How does a small protein grip a patch of oily side chains surrounded by charges? That was the problem posed by this largely helical site on a PA2169 family four-helix-bundle protein from Pseudomonas. Burying nonpolar surface is favorable, but any charge stripped of water along the way needs a new partner.

The target sequence: MIDRHETAKVLNGLVQTCKDGEEGFRTCAKAVLSPPLQELFEARAEECAASAEKLQSLVMELGDTPEDDTSIGGDMHRHWIDFKALVTGQNEKAILDECERGEDAAMEDYQKALDQPLPPAIREIVQVQYAGVIRNHGQIRALRESGRI

The starting minibinder, 74 residues long: MSALRRRLRRFLRREARRIVRQYREELAGASEEIIEAFVEAGVKAFRKKLERRGLAGLFTREELREIFYEILRE

The predicted pose of the binder on its target:
Amino acid sequence: MIDRHETAKVLNGLVQTCKDGEEGFRTCAKAVLSPPLQELFEARAEECAASAEKLQSLVMELGDTPEDDTSIGGDMHRHWIDFKALVTGQNEKAILDECERGEDAAMEDYQKALDQPLPPAIREIVQVQYAGVIRNHGQIRALRESGRI
Amino acid sequence: MSALRRRLRRFLRREARRIVRQYREELAGASEEIIEAFVEAGVKAFRKKLERRGLAGLFTREELREIFYEILRE
């Protein structure tokens, strides 16, 4: 198993992933016109915020300072979403494409964290959050492919 | 100052590579307009991060753009 400091670093990477997800979904909500889709994205943003808070509390329990900011990549992605919304006239499929890109990145980050030999109690919490990301990704993909938007 | 600038440049280059990799399919064969929008989004993100750290003066906008274009040319 990796030590407490290395565990806190892995968790702080995921805090940043969750902050990126929270702000990403809020940006997607602003970029679309459909109220049901706006509500879905806001609910996903709240889930991401809750996940970040849980990870931050674990970082504090490990004796480290919790991350509280988004990544450069996530910040760039939100400006890119704004650009896509502008040039497509808020085309919902184009915005869902960007939501899926964000969820792909989150899935990759969780997979990399779970590849580390995390303490079992920490690993279980991370695994639960990863399952949620997988569900959210599947839902976004289904909306894209159904053409309902 | 020179050592800090070099460390930050290496960090920003790593971040730019990660970002470009994530958008590889979108950027393949993209128009100049699309590439410029991508670079401008990245420059805005770099500037925000540097401003929060009190380091905005270490790089001009043009230098930040060059970091992205160097990575895109790889």
């Amino acid at each position: 198993m990796i030590d407490r400091h290395e565990t806190a670093k892995v968790l702080n990477g995921l805090v940043q992933t969750c902050k990126d997800g929270e702000e990403g979904f809020r940006t997607c909500a602003k970029a679309v016109l459909s109220p049901p889709l706006q509500e879905l994205f806001e609910a996903r943003a709240e889930e991401c915020a809750a996940s970040a808070e849980k990870l931050q509390s674990l970082v504090m329990e490990l004796g480290d300072t919790p991350e509280d900011d988004t990544s450069i990549g996530g910040d760039m992605h939100r400006h890119w979403i704004d650009f896509k919304a502008l040039v497509t006239g808020q085309n919902e499929k184009a915005i869902l494409d960007e939501c899926e890109r964000g969820e792909d990145a989150a899935m990759e980050d969780y997979q990399k964290a779970l590849d580390q030999p995390l303490p079992p109690a920490i690993r279980e919490i991370v695994q639960v959050q990863y399952a949620g990301v997988i569900r959210n990704h599947g839902q976004i993909r289904a909306l894209r492919e159904s053409g309902r938007i | 100052m020179s050592a800090l600038r070099r460390r930050l440049r290496r960090f920003l280059r790593r971040e730019a590579r990660r970002i470009v990799r994530q958008y590889r399919e979108e950027l393949a064969g993209a128009s100049e307009e699309i590439i410029e929008a991508f670079v401008e989004a990245g420059v805005k993100a770099f500037r925000k991060k540097l401003e929060r750290r009190g380091l905005a003066g270490l790089f001009t906008r043009e230098e930040l753009r060059e970091i992205f274009y160097e990575i895109l040319r790889e």

All structures and binding verdicts here were computed, with no experiment behind them. Substitutions always refer to the binder, and each candidate was built on and compared with the reference, the best design up to that point.

## Candidate 1

I19S+Y23K changed the binder's first helix, where I19 lay against target I72, G73 and M76, and Y23 against target M76, W80 and R101. The candidate was far less likely to bind, by the model. No reliable pose emerged, plausibly because a small polar residue and a charged one could not cover that nonpolar surface.

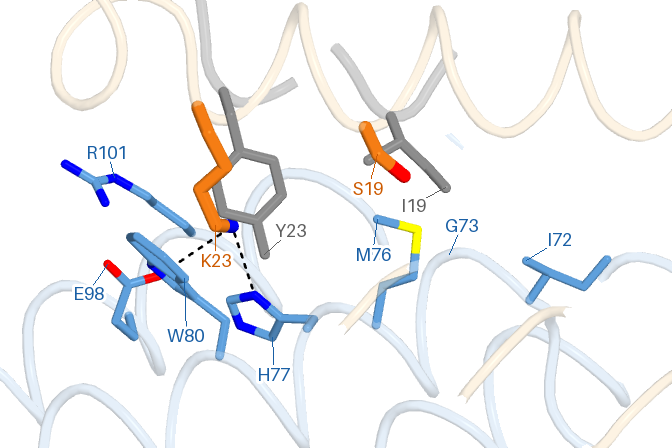
I19S+Y23K near target I72, M76, W80 and R101, with old side chains gray, new ones orange and target residues blue. The close-ups each come from a single predicted structure, whose polar contacts are dashed; only those that persist from model to model count as bonds in the text.

## Candidate 2

K49Y, in the second helix, replaced a lysine that paired with target D69, hydrogen-bonded to the backbone of target T70 and touched target I72. This was a better predicted binder and became the reference. Tyrosine kept only the I72 contact, which binder I19 lost. A ring may have covered the isoleucine well enough to outweigh the missing polar bonds.

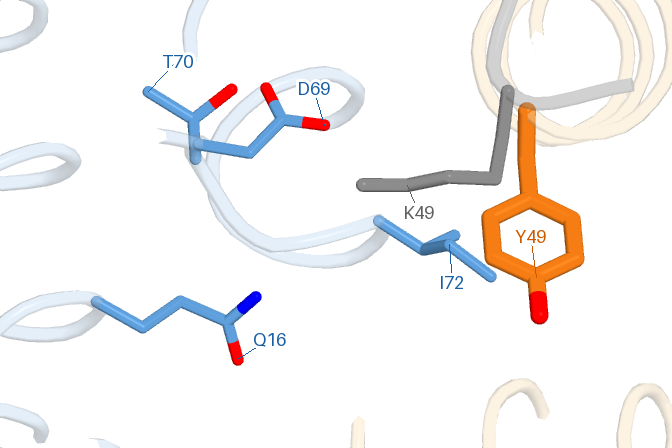
K49Y beside target D69, T70 and I72.

## Candidate 3

F38W+A41I enlarged two residues: F38 touched target M76 and W80, and A41 touched target M76 and H79. The pair outperformed the reference in silico and was carried forward. W38 kept the same partners, while I41 also reached target W80 and F83. Fuller packing probably outweighed contacts lost at binder Y23, A45 and K48.

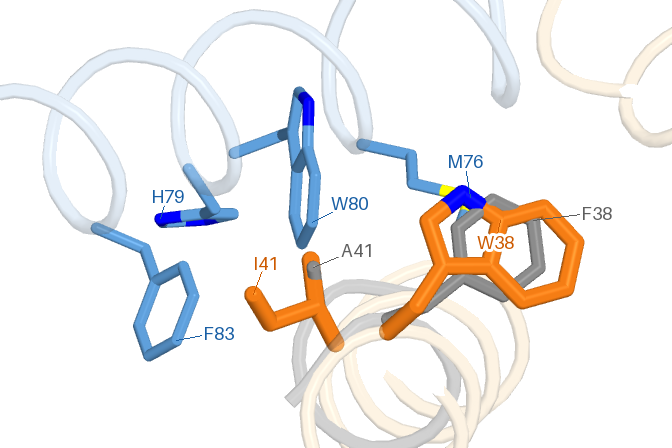
F38W+A41I with target M76, H79, W80 and F83.

## Candidate 4

Q22L altered a residue whose backbone hydrogen-bonded to target R101. Predicted binding was about the same, and the reference stayed. Leucine kept that bond and added packing against target R101 and A105, apparently too peripheral to matter.

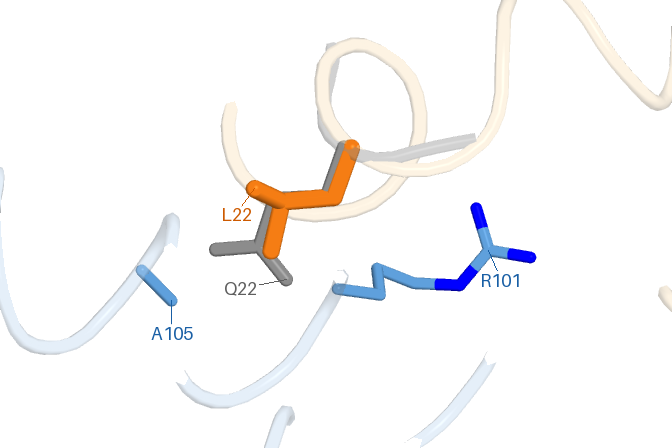
Q22L beside target R101 and A105.

## Candidate 5

L58Y changed a loop residue with no lasting target contact. The candidate tied in silico and was set aside. Tyrosine made no lasting contact either, which may explain the tie, although binder I41 lost touch with target M76.

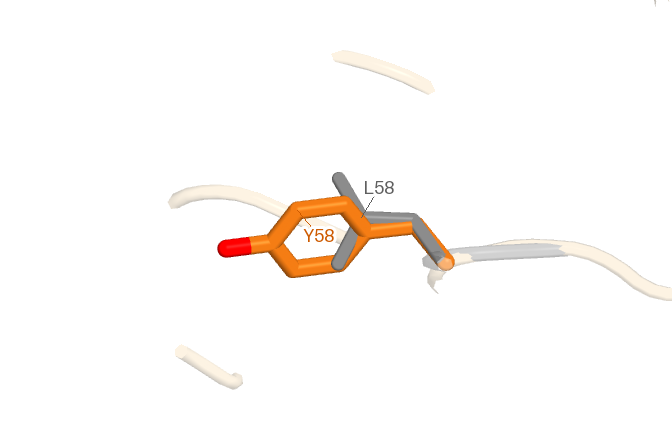
L58Y, with no target residue near enough to draw.

## Candidate 6

A37E introduced a charge where alanine rested on target F83. The model rated it level with the reference, which stood. Glutamate still touched the ring, perhaps through its methylene groups with the charge left in water.

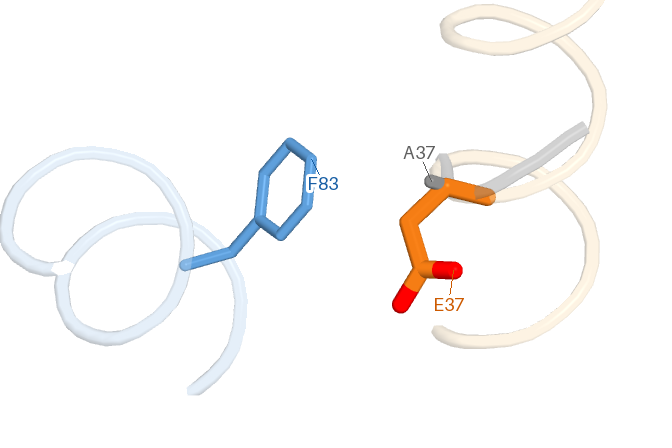
A37E next to target F83.

## Candidate 7

E15L+I19W replaced a glutamate that grazed target I72 and an isoleucine lying on target G73 and M76. It underperformed in silico. L15 packed against target I72, W19 met target M76, H77 and W80, and binder R18 and Y23 gained polar bonds. However, binder W38 lost target M76 and binder I41 lost target F83, suggesting that the added bulk disturbed the central packing.

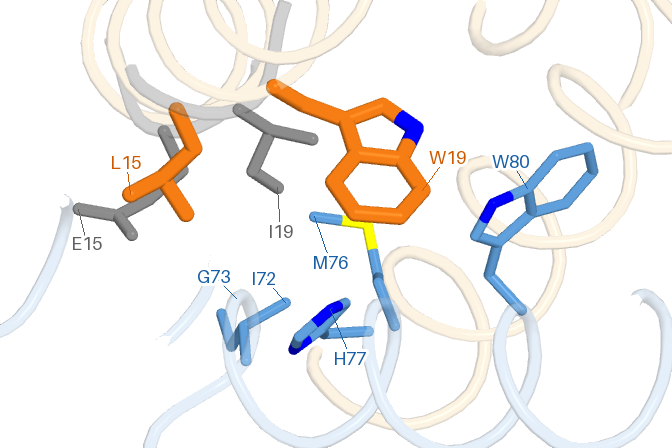
E15L+I19W with target I72, G73, M76, H77 and W80.

## Candidate 8

K48R+Y49F made conservative changes where K48 brushed target D75 and Y49 covered target I72. Predicted binding held steady, and neither was kept. R48 formed a salt bridge with D75, while F49 still covered I72, suggesting that the tyrosine hydroxyl was dispensable.

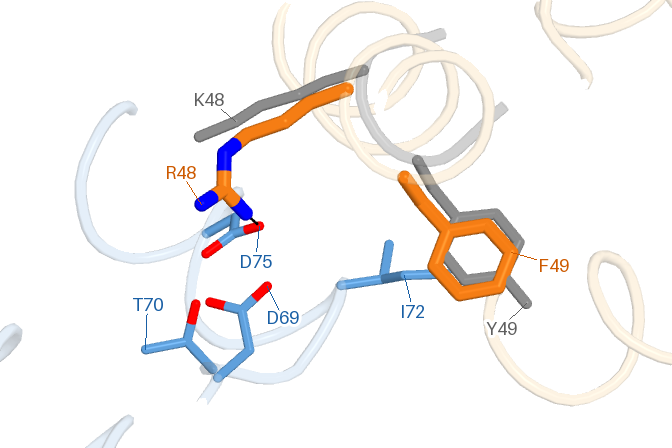
K48R+Y49F near target D69, T70, I72 and D75.

## Candidate 9

Q22L+K48R revisited the glutamine bonded to target R101 and the lysine near target D75. This was a comparable predicted binder, so the reference remained. L22 again packed against target R101 and A105, and binder R52 paired with target D75. R48 hydrogen-bonded to target H79 but approached target R78, whose like charge may have offset the gains.

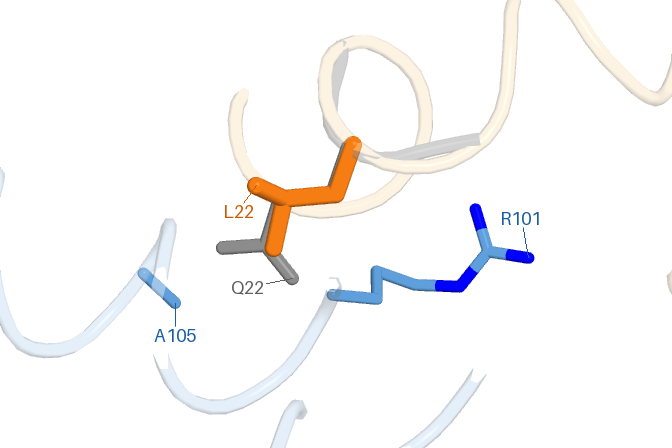
Q22L with target R101 and A105.

## Candidate 10

A37S+Y49T placed small hydroxyl-bearing residues where alanine met target F83 and tyrosine met target I72. The result was a far poorer predicted binder. Both contacts persisted, and binder R52 gained a salt bridge to target D75, so the contacts alone did not explain it. Losing the broad ring was a plausible cause, though neither substitution was tested alone.

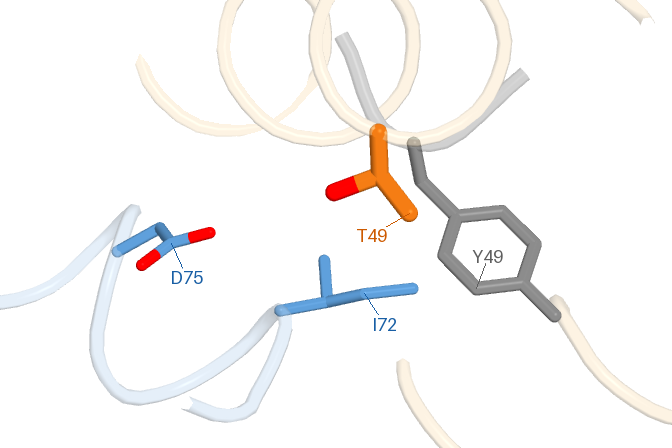
Y49T beside target I72 and D75.

## Candidate 11

Q22R+R53K changed the glutamine bonded to target R101 and an arginine with no stable target partner. By the model, binding was about as likely as before, and the reference stood. R22 kept the backbone bond, touched target A105 and paired with target E108, while K53 remained unengaged. An exposed salt bridge probably gained little over hydration.

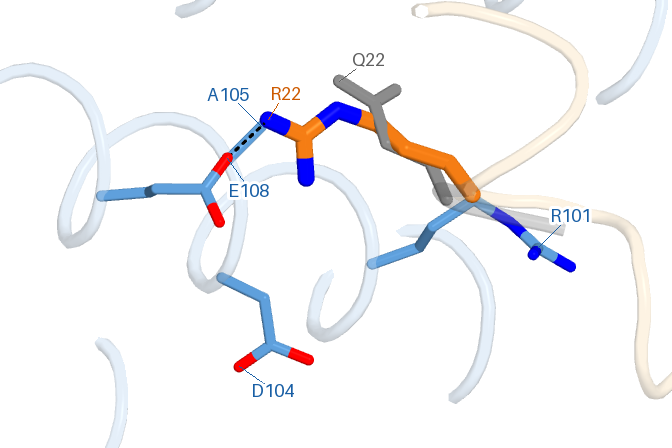
Q22R among target R101, D104, A105 and E108.

## Candidate 12

G42F put a ring where glycine only skimmed target M76. It underperformed badly in silico. F42 packed against the methionine and binder Y23 bonded to target H77, but binder R21 and E26 lost their salt bridges to target E108 and K84. The ring may have lacked room and shifted the binder.

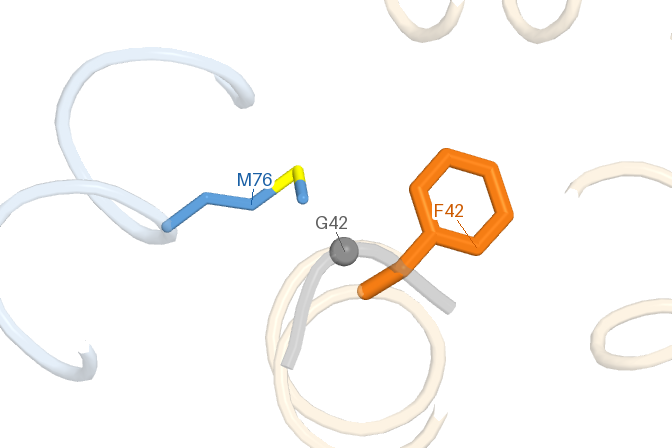
G42F next to target M76.

## Candidate 13

Q22M+W38F replaced the glutamine bonded to target R101 and the tryptophan on target M76 and W80. The model judged binding much less likely. M22 kept the backbone bond and packed against R101, and F38 retained both partners. The smaller ring may have filled the space less well, but the pairing left the cause uncertain.

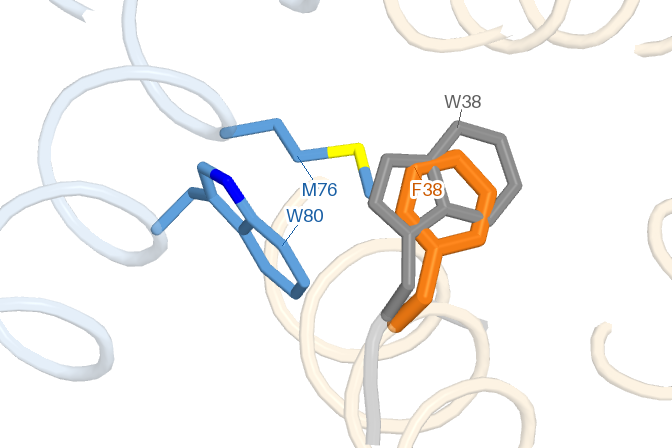
W38F with target M76 and W80.

## Candidate 14

V39A trimmed a residue that had no persistent target contact. Predicted binding hardly moved, and valine was retained. Alanine also stayed off the target. Gains by binder E15 and Y23 at target I72 and H77 perhaps balanced losses by binder E26 and I41 at target K84 and F83.

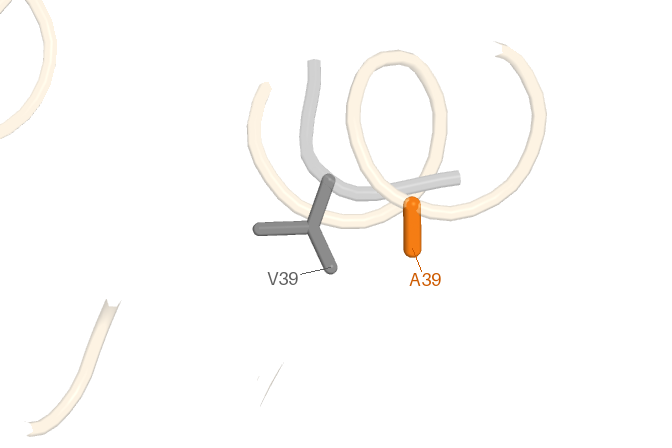
V39A, with no target residue within drawing range.

## Candidate 15

W38F alone shrank the ring lying on target M76 and W80. It was a poorer predicted binder. Phenylalanine touched both residues, so tryptophan's advantage probably lay in its larger surface. The drop was smaller than in candidate 13, hinting that Q22M had added harm in that combination.

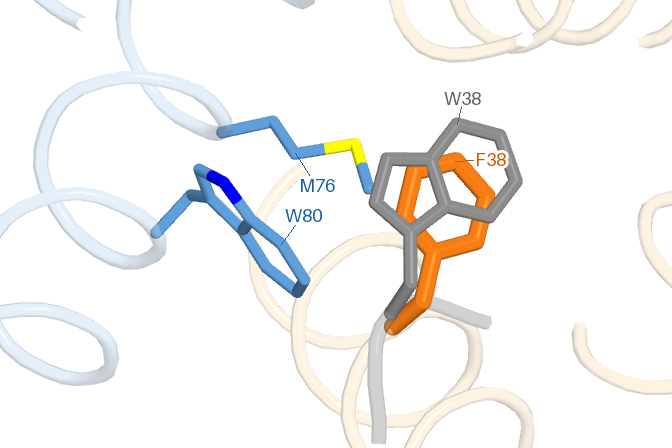
W38F against target M76 and W80.

## Candidate 16

R21E+K44M changed an arginine paired with target E108, close to target K112, and a lysine that grazed target H79. The candidate matched the reference in silico without replacing it. E21 made no steady contact, M44 packed against target H79, and binder R52 paired with target D75. These changes may have cancelled out.

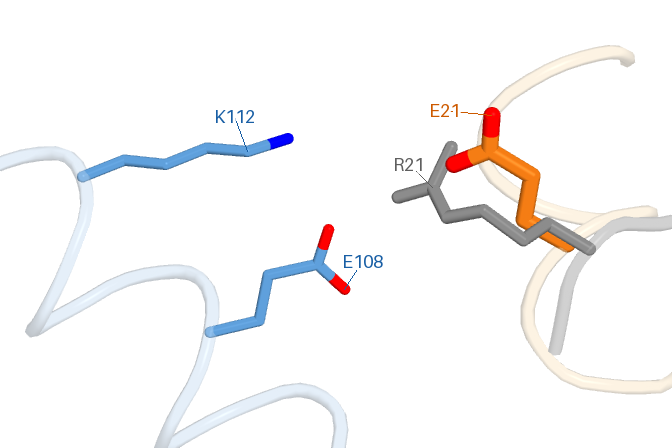
R21E near target E108 and K112.

## Candidate 17

Y23Q+I34Q put amides where tyrosine touched target W80 and R101 and isoleucine touched target F83. Binding became far less likely, by the model, which could not place the binder with confidence. Lost nonpolar cover was the likely reason. As in candidate 1, Y23 went together with another residue, so its own share remained unknown.

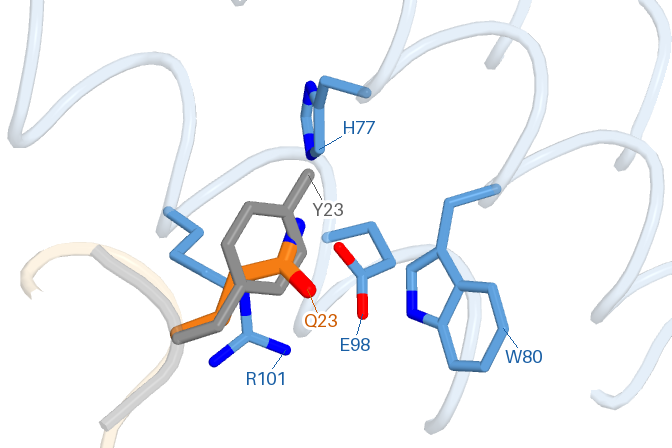
Y23Q with target H77, W80, E98 and R101.

## Candidate 18

K48E+F68W reversed a charge at the edge of target D75 and enlarged a third-helix residue with no steady target contact. It outperformed the reference in silico and took its place. W68 reached target M76, while E48 packed against and hydrogen-bonded to target H79, despite the nearby negative D75. Binder I19 regained target I72, and binder R52 paired with target D75. Better burial of the methionine, the histidine bond, or both could have been responsible.

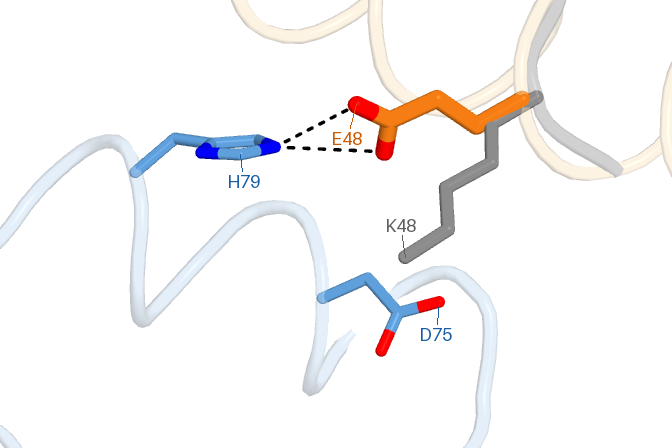
K48E beside target D75 and H79.

## What the predictions favored

Candidate 18 was the best overall, carrying F38W+A41I+K48E+K49Y+F68W, and was a far better predicted binder than the start.

Its sequence: MSALRRRLRRFLRREARRIVRQYREELAGASEEIIEAWVEIGVKAFREYLERRGLAGLFTREELREIWYEILRE

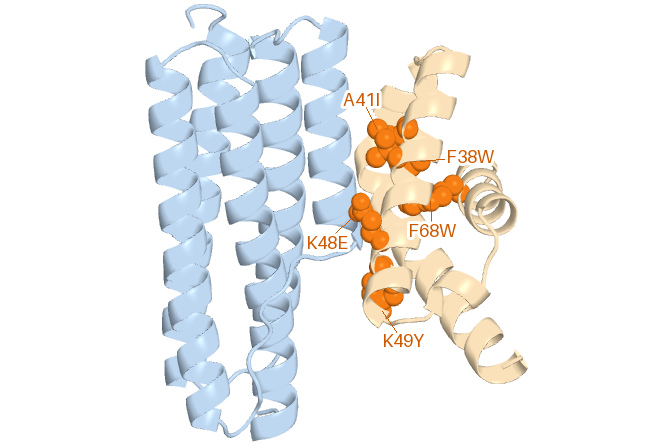
The final complex, with the target pale blue, the binder pale orange and side chains that differ from the start as orange spheres.

The predictions favored well-fitted nonpolar cover over target I72, M76, W80 and F83. On the binder, the clearest preferences were tryptophan at 38 and an aromatic ring at 49, each supported by a single substitution. I41, E48 and W68 arrived in favorable pairs, while I19, Y23 and I34 appeared worth preserving as hydrophobic or aromatic side chains.

Around that center, binder R18, R21, E26 and R52 met opposite charges on the target, but extra contacts at the rim generally brought no predicted gain. The predictions argued against a bulky residue at 42 and, with the caution due to paired substitutions, against tryptophan at 19 or smaller polar replacements at 19, 23, 34 and 49. They favored side chains sized to fill the nonpolar patch without displacing their neighbors.